# Mutations at the interface of a minibinder and a FAS1-like dehydratase domain

The starting design was an 80-residue minibinder that laid one strand alongside a strand of its target, a FAS1-like dehydratase domain-containing protein, and rested a helix on the neighboring surface.

Target sequence: MGSARLGSTSVDGGPTREGGRGIDRAFIGTRLAPFTAEVDRSEVASFAEVLGLGGGVFADLGVARAAQHPDLPVPPTFLFGLEFRNPSDVLTAMGVELRHVLHVEQGFVYHRTAHAGERLTFSTVITDIYGRGGLEFVVQDTAVTDADGEPVADHHQIIAVRLPASGGEDR

Starting binder sequence: MNVEITVTEGENVIEIAVSVFDDDLDLLADITIRKENGKLEVTIKFEQDVDDDDDDEALEEAYRFVLKVVNEGVEDIRRR

Here is the predicted structure of the unmutated complex.
Amino acid sequence: MGSARLGSTSVDGGPTREGGRGIDRAFIGTRLAPFTAEVDRSEVASFAEVLGLGGGVFADLGVARAAQHPDLPVPPTFLFGLEFRNPSDVLTAMGVELRHVLHVEQGFVYHRTAHAGERLTFSTVITDIYGRGGLEFVVQDTAVTDADGEPVADHHQIIAVRLPASGGEDR
Amino acid sequence: MNVEITVTEGENVIEIAVSVFDDDLDLLADITIRKENGKLEVTIKFEQDVDDDDDDEALEEAYRFVLKVVNEGVEDIRRR
């Protein structure tokens, strides 16, 4: 989903309000510095508890092993949390405050299940930035790889940031 | 919160579609969890109404519920 190009913005002949306080489009194509995180078993379990999934495969090692996992399996949405908890200077430079982010879309392709104890590397590219309805949308694609460089997951996400009301963007 | 779940099975594919609604039965998110030839794909599309400016706390609670549903659905589809 989402356009990889803001358009054909070079062809927008109508009234243009790009002088507002929108996110700088020069960030499109920016590659965030890759980071590596070791999946901490207790963090996986705590994440599961917060979501009301305590006592199950994501939180109890005995249950996980009975379900044929070598350790706690990483919940699909846990990886997104690692991305946000390892904030990129790029997002900060864009003026994005994570607590004000609206989640629009997330897409995951899992090539295999990851488990606690693995070291995973996250490589993100900002692929698009566009405005709609008073919001600024940021599109990111992340490749998640293991210690051998093998693919674990691909993550596509679209977030929206509210424009400041007093800023009256385009407005 | 309320959910509607549809399971579709084909020859090499299992798909779980979940629509999540608030207590007023307004759609909050559509979730698709699909396993095809051993490959797992998850899509979460949040229904945001930019004109309503919903309470941030309520949006966060809805988001956490959606994440829970996704994680449960993935585990369920893995066991099939």
């Amino acid at each position: 989903m989402g356009s990889a190009r803001l358009g054909s913005t070079s062809v927008d002949g109508g009234p243009t309000r790009e002088g507002g306080r929108g996110i700088d489009r020069a960030f499109i194509g920016t590659r965030l510095a890759p980071f590596t995180a070791e999946v901490d078993r207790s963090e996986v379990a705590s994440f599961a508890e917060v979501l009301g999934l305590g006592g199950g495969v994501f939180a109890d090692l005995g249950v996980a092993r009975a379900a044929q996992h070598p350790d706690l399996p990483v919940p699909p949405t846990f990886l997104f949390g690692l991305e946000f908890r390892n904030p990129s200077d790029v997002l900060t430079a864009m003026g994005v405050e994570l607590r004000h982010v609206l989640h629009v879309e997330q897409g995951f392709v899992y090539h295999r299940t990851a488990h606690a104890g693995e070291r995973l590397t996250f490589s993100t590219v900002i692929t698009d930035i566009y405005g709609r309805g008073g919001l600024e949308f940021v599109v990111q694609d992340t490749a998640v790889t293991d210690a051998d460089g093998e693919p674990v997951a691909d993550h596509h996400q679209i977030i929206a940031v509210r424009l400041p009301a007093s800023g009256g963007e385009d407005r | 919160m309320n959910v509607e779940i549809t399971v579709t099975e084909g020859e090499n594919v299992i798909e779980i579609a979940v629509s999540v609604f608030d207590d007023d039965l307004d759609l909050l998110a559509d979730i698709t969890i699909r396993k095809e030839n051993g490959k797992l794909e998850v899509t979460i599309k949040f229904e945001q109404d930019v004109d309503d400016d919903d309470d941030d706390e309520a949006l966060e609670e809805a988001y956490r519920f959606v994440l829970k549903v996704v994680n449960e659905g993935v585990e369920d589809i893995r066991r099939r």

Binder L40, V42, I44 and F46 formed backbone hydrogen bonds with target Y110, F108, Q106 and V104, respectively. On the binder helix, L67 and K68 covered target L51, while N71 hydrogen-bonded to target T77. All structures and binding outcomes here were computational estimates, and none was measured. Each candidate carried binder mutations made on the parent, the best design up to that point.

## R64->V and L67->V

Both original residues touched target L51, and L67 also reached target T77. In complex with the target, the variant was predicted to have reduced affinity. V67 kept both partners, but V64 only grazed target L51, and binder N71 lost its bond to the target T77 backbone. Valine's short reach and low helix propensity may have unsettled the helix.

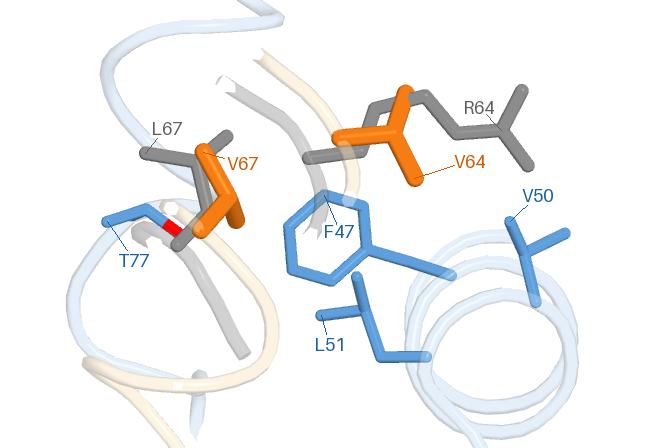
R64->V and L67->V are shown near target L51 and T77, with old side chains gray, new ones orange and target residues blue. Only one of the repeated predictions is pictured each time, with dashes for its possible hydrogen bonds; only those that persist from model to model count as bonds in the text.

## Q48->E and N71->D

Q48 brushed target L102 and H103, while N71 lay against target P75 and P76 and bonded to T77. The candidate was flagged as probably indistinguishable from the parent in predicted affinity. E48 remained peripheral. D71 added target F58 and lost P76 but kept both hydrogen bonds, plausibly because aspartate accepts them much as asparagine does.

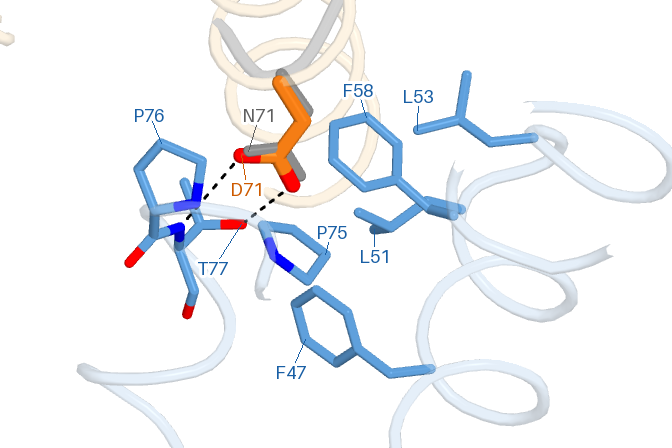
N71->D is shown with target F58, P75, P76 and T77.

## V50->L, K68->V and R79->M

Binder V50 grazed target L135, K68 spanned target L51, G52 and L53, and R79 had no stable partner. The computed outcome was a binder likely looser than the parent. L50 settled against target L135, but V68 retained only target L51, and binder N71 again lost a hydrogen bond. Losses along the helix may have outweighed the loop's gain.

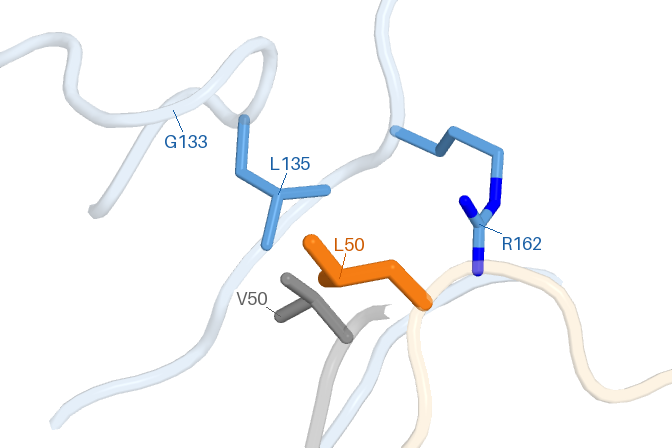
V50->L is shown with target G133, L135 and R162.

## V42->A and N71->D

V42 paired with the backbone of target F108, and N71 bonded to target T77. The predicted effect was favorable for binding, and this candidate became the parent. The pose shifted, bringing binder A42, V70 and V74 against target F108, while D71 kept its hydrogen bonds and added target F58. Since N71->D had appeared in a neutral pair, the smaller alanine may have allowed closer seating, although neither mutation was tested alone.

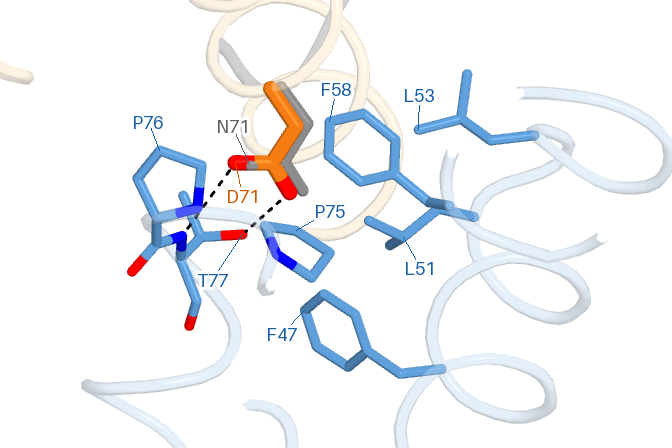
N71->D is shown among target F58, P75, P76 and T77.

## D51->Y, D52->I and R64->N

The two loop aspartates had no lasting contacts, and R64 touched target V50 and L51. The change was modelled as affinity-enhancing and was carried forward. In a shifted pose, Y51 met target H100 and L102 and hydrogen-bonded to R162. I52 nestled among target F84, L98, V101 and H103 and paired with the V101 backbone. Binder D49 gained a salt bridge to target R162, and N64 retained target L51. Covering a largely nonpolar patch with hydrophobic side chains probably helped, though the three mutations were not separated.

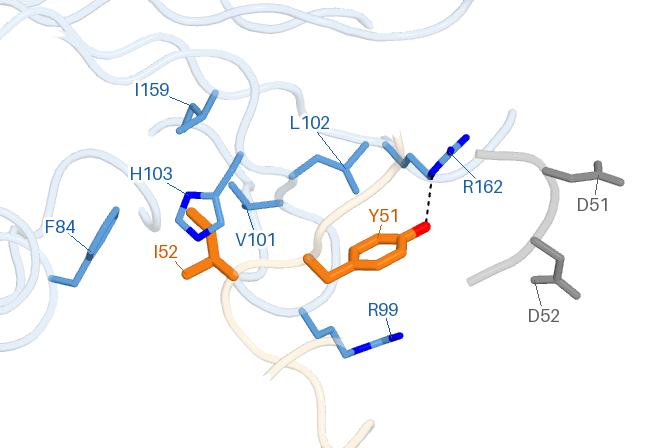
D51->Y and D52->I are shown near target F84, V101, L102 and R162, with the old binder laid onto the new pose.

## E41->K, A42->V and I52->D

E41 touched target V109, A42 met target F108, and I52 occupied the nonpolar patch. Predictions flagged the candidate as probably looser than the parent. Both strand positions kept their contacts, but D52 only skimmed target L102, and the binder D49 salt bridge disappeared. The cost of burying a charge likely displaced the loop.

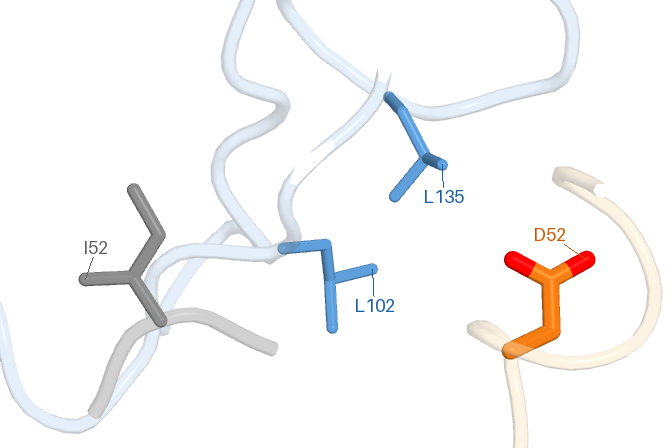
I52->D is shown with target L102 and L135, with the old binder laid onto the new pose.

## T43->Y, F46->Q and V50->H

T43 touched target E105, F46 covered target H103 and V104, and binder V50 paired with the target H103 backbone. The computed outcome was a binder likely far looser than the parent. Y43 gained a hydrogen bond to target E105, but Q46 kept only its backbone bond and H50 disengaged. Polar replacements may have weakened the junction between strand and loop.

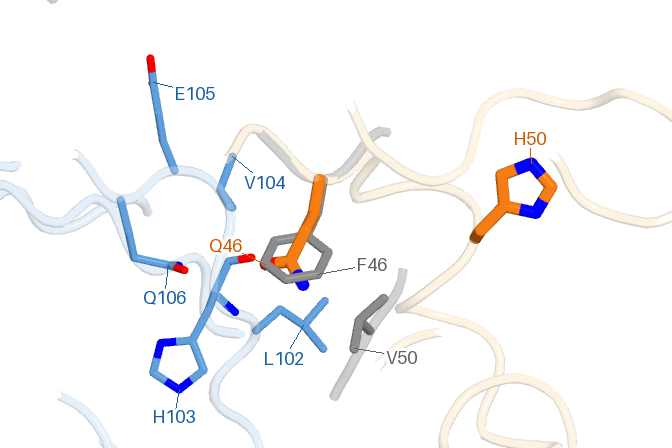
F46->Q and V50->H are shown along target L102 to Q106.

## A42->F and D53->F

A42 sat against target F108, and D53 against target L98. The predicted effect was strongly unfavorable for binding. The binder could not be placed reliably, so contacts offered no explanation, although crowding by a ring at position 42 was plausible.

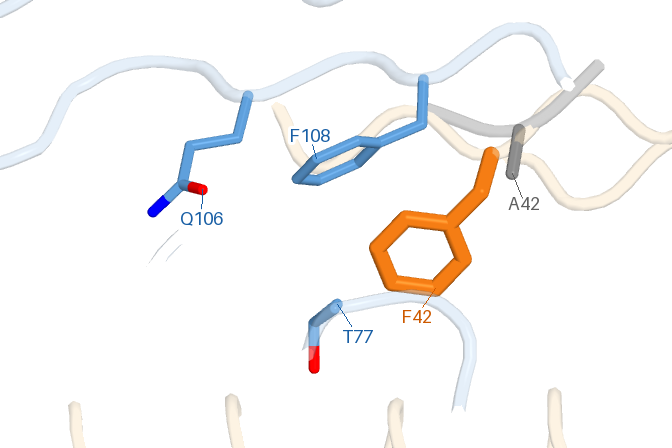
A42->F is shown with target T77, Q106 and F108.

## A42->W, L67->A and K68->I

A42 contacted target F108, L67 bridged target L51 and T77, and K68 touched target L53. The change was predicted to be affinity-reducing. W42 added packing and a hydrogen bond with target Y110, but A67 scarcely reached the target and I68 lost steady contact. The tryptophan apparently could not offset thinner helix packing, and may have contributed to it.

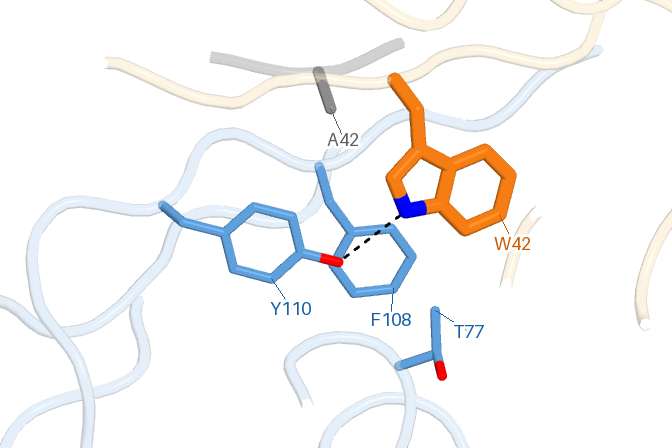
A42->W is shown with target T77, F108 and Y110.

## K39->I and E41->S

Both charged residues rested on target V109. The candidate was flagged computationally as probably tighter than the parent, and replaced it. S41 kept that contact while I39 only brushed it. Elsewhere, binder F46 gained target Q106 and L67 gained target F47, while binder D71 and E75 shed some contacts. The local contacts did not explain the gain, which may have reflected subtle repacking.

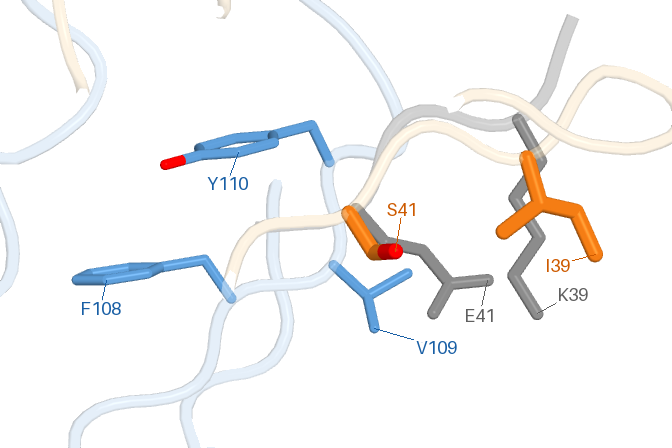
K39->I and E41->S are shown beside target F108, V109 and Y110.

## K68->Q and R78->E

K68 lay across target L51 and L53, while R78 lightly touched target P76, Y110, R112 and T113. The modelled outcome was a binder likely looser than the parent. Q68 kept only target L51, E78 had no stable partner, and binder I44 and F46 lost packing against target Q106. Reduced coverage by the helix was a possible cause.

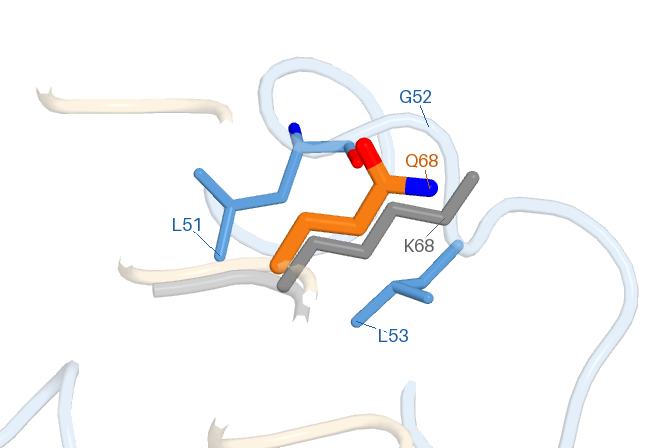
K68->Q is shown with target L51, G52 and L53.

## I52->S and K68->V

I52 filled the patch around target F84 and V101, and K68 covered target L51 and L53. The computed effect on binding was highly unfavorable. V68 preserved both contacts, whereas S52 came away and its neighbors lost target H100 and L98. Serine was probably too small and polar to anchor the loop.

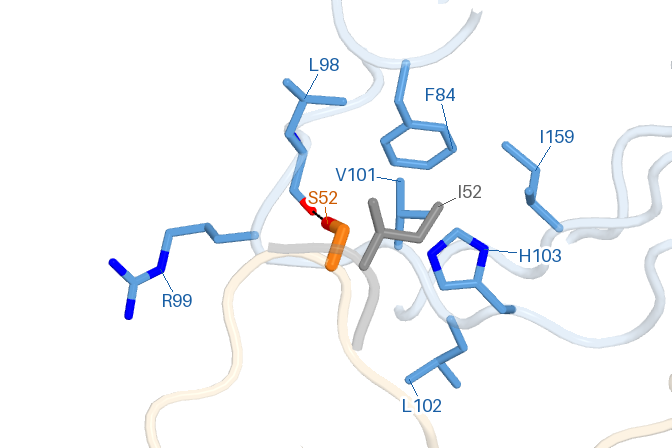
I52->S is shown with target F84, L98, V101 and H103.

## D53->E and R78->L

D53 touched target L98, and R78 made only glancing contacts. The variant was predicted to have lower affinity for the target. E53 retained target L98 and L78 grazed target T113, while packing against target Q106, P76 and Y110 thinned elsewhere. The small local changes gave no clear reason for the result.

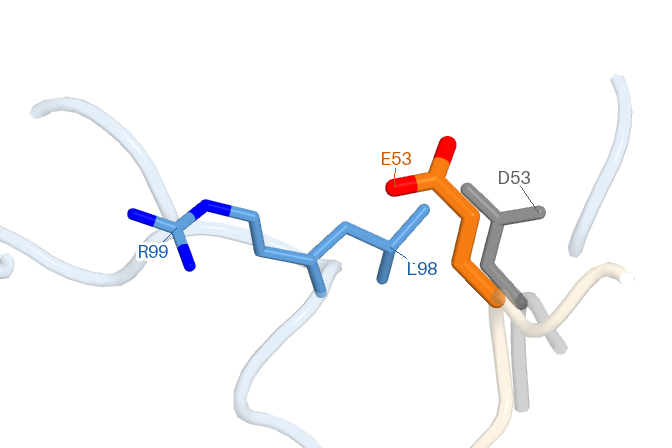
D53->E is shown with target L98 and R99.

## I52->D and L67->I

I52 held the nonpolar patch, and L67 met target F47, L51 and T77. Modelling flagged the candidate as probably much looser than the parent. I67 kept all three partners, while D52 left the patch for a salt bridge with target R162. That ion pair appeared to be a poor substitute for hydrophobic burial.

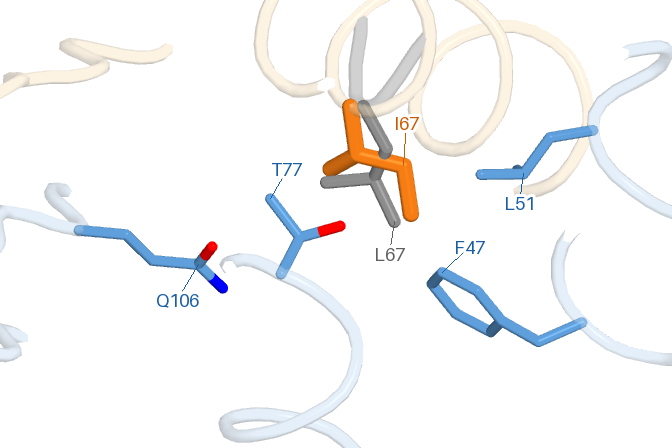
L67->I is shown with target F47, L51, T77 and Q106.

## L40->V and I52->G

L40 lay against target Y110, and I52 against target F84, L98, V101 and H103. The computed outcome was a binder likely far looser than the parent. V40 kept only its backbone bond, G52 made no lasting contact, and the binder D49 salt bridge broke. Glycine probably removed the loop's anchor while adding flexibility.

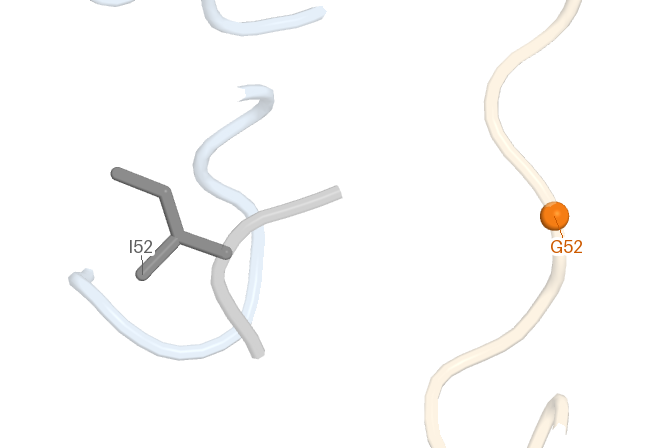
I52->G is shown with the old binder laid onto the new pose and no target residue close enough to draw.

## L67->V, K68->R and E72->S

Together, the original residues covered target F47, L51, L53 and T77. The predicted effect was unfavorable for binding. R68 added a hydrogen bond to the target L51 backbone, but V67 lost target F47 and S72 hardly reached target L53. The two shorter side chains may have cost more than the bond supplied.

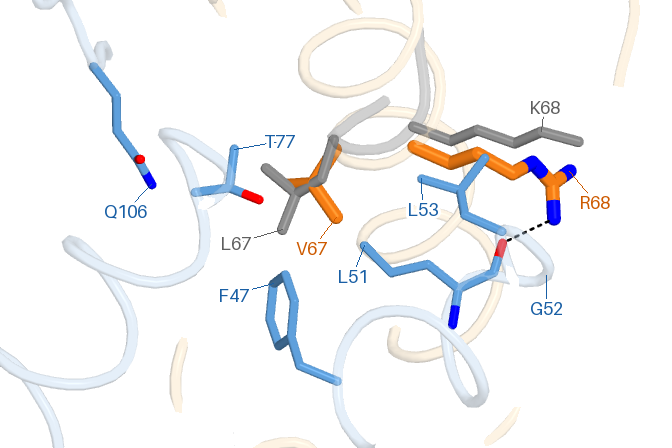
L67->V and K68->R are shown with target F47, L51, L53 and T77.

## K45->E, D53->I and E75->K

These residues touched target E105, L98 and F58, respectively. The change was predicted to be sharply affinity-reducing. No dependable pose emerged, leaving the cause unresolved, though repulsion between binder E45 and target E105 was one possibility.

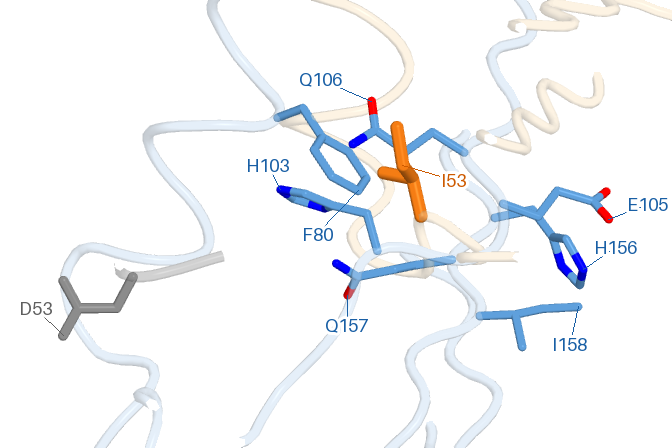
D53->I is shown near target F80, H103, E105 and Q106, with the variant laid onto the parent's pose.

## The resulting design

The best design combined K39->I, E41->S, V42->A, D51->Y, D52->I, R64->N and N71->D. Its interface was modelled with confidence, and its predicted binding was far better than that of the starting design.

Final binder sequence: MNVEITVTEGENVIEIAVSVFDDDLDLLADITIRKENGILSATIKFEQDVYIDDDDEALEEAYNFVLKVVDEGVEDIRRR

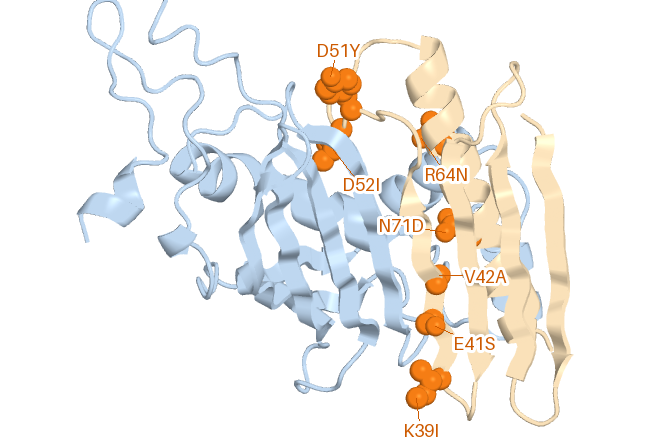
The final complex is shown with the target pale blue, the binder pale orange and side chains that differ from the start as orange spheres.

The predictions favored three connected elements, although individual preferences were inferred from grouped mutations. The first was a binder strand, positions 40 to 46, paired with target V104 to Y110. It did best with leucine at 40, a small alanine at 42 and an aromatic ring at 46. The second was a loop with hydrophobic I52 set among target F84, L98, V101 and H103, supported by binder V50 and by Y51 and D49, which both engaged target R162. The third was a helix presenting leucine at 67 to target F47, L51 and T77, a long lysine at 68 across target L51 and L53, and a hydrogen-bond acceptor at 71 to target T77.

The predictions most consistently disfavored aspartate, serine or glycine at binder position 52. Candidates also fared worse when they enlarged A42, made F46 polar, or replaced D53, L67 or K68. An added hydrogen bond or salt bridge did not rescue candidates that gave up the main nonpolar contacts.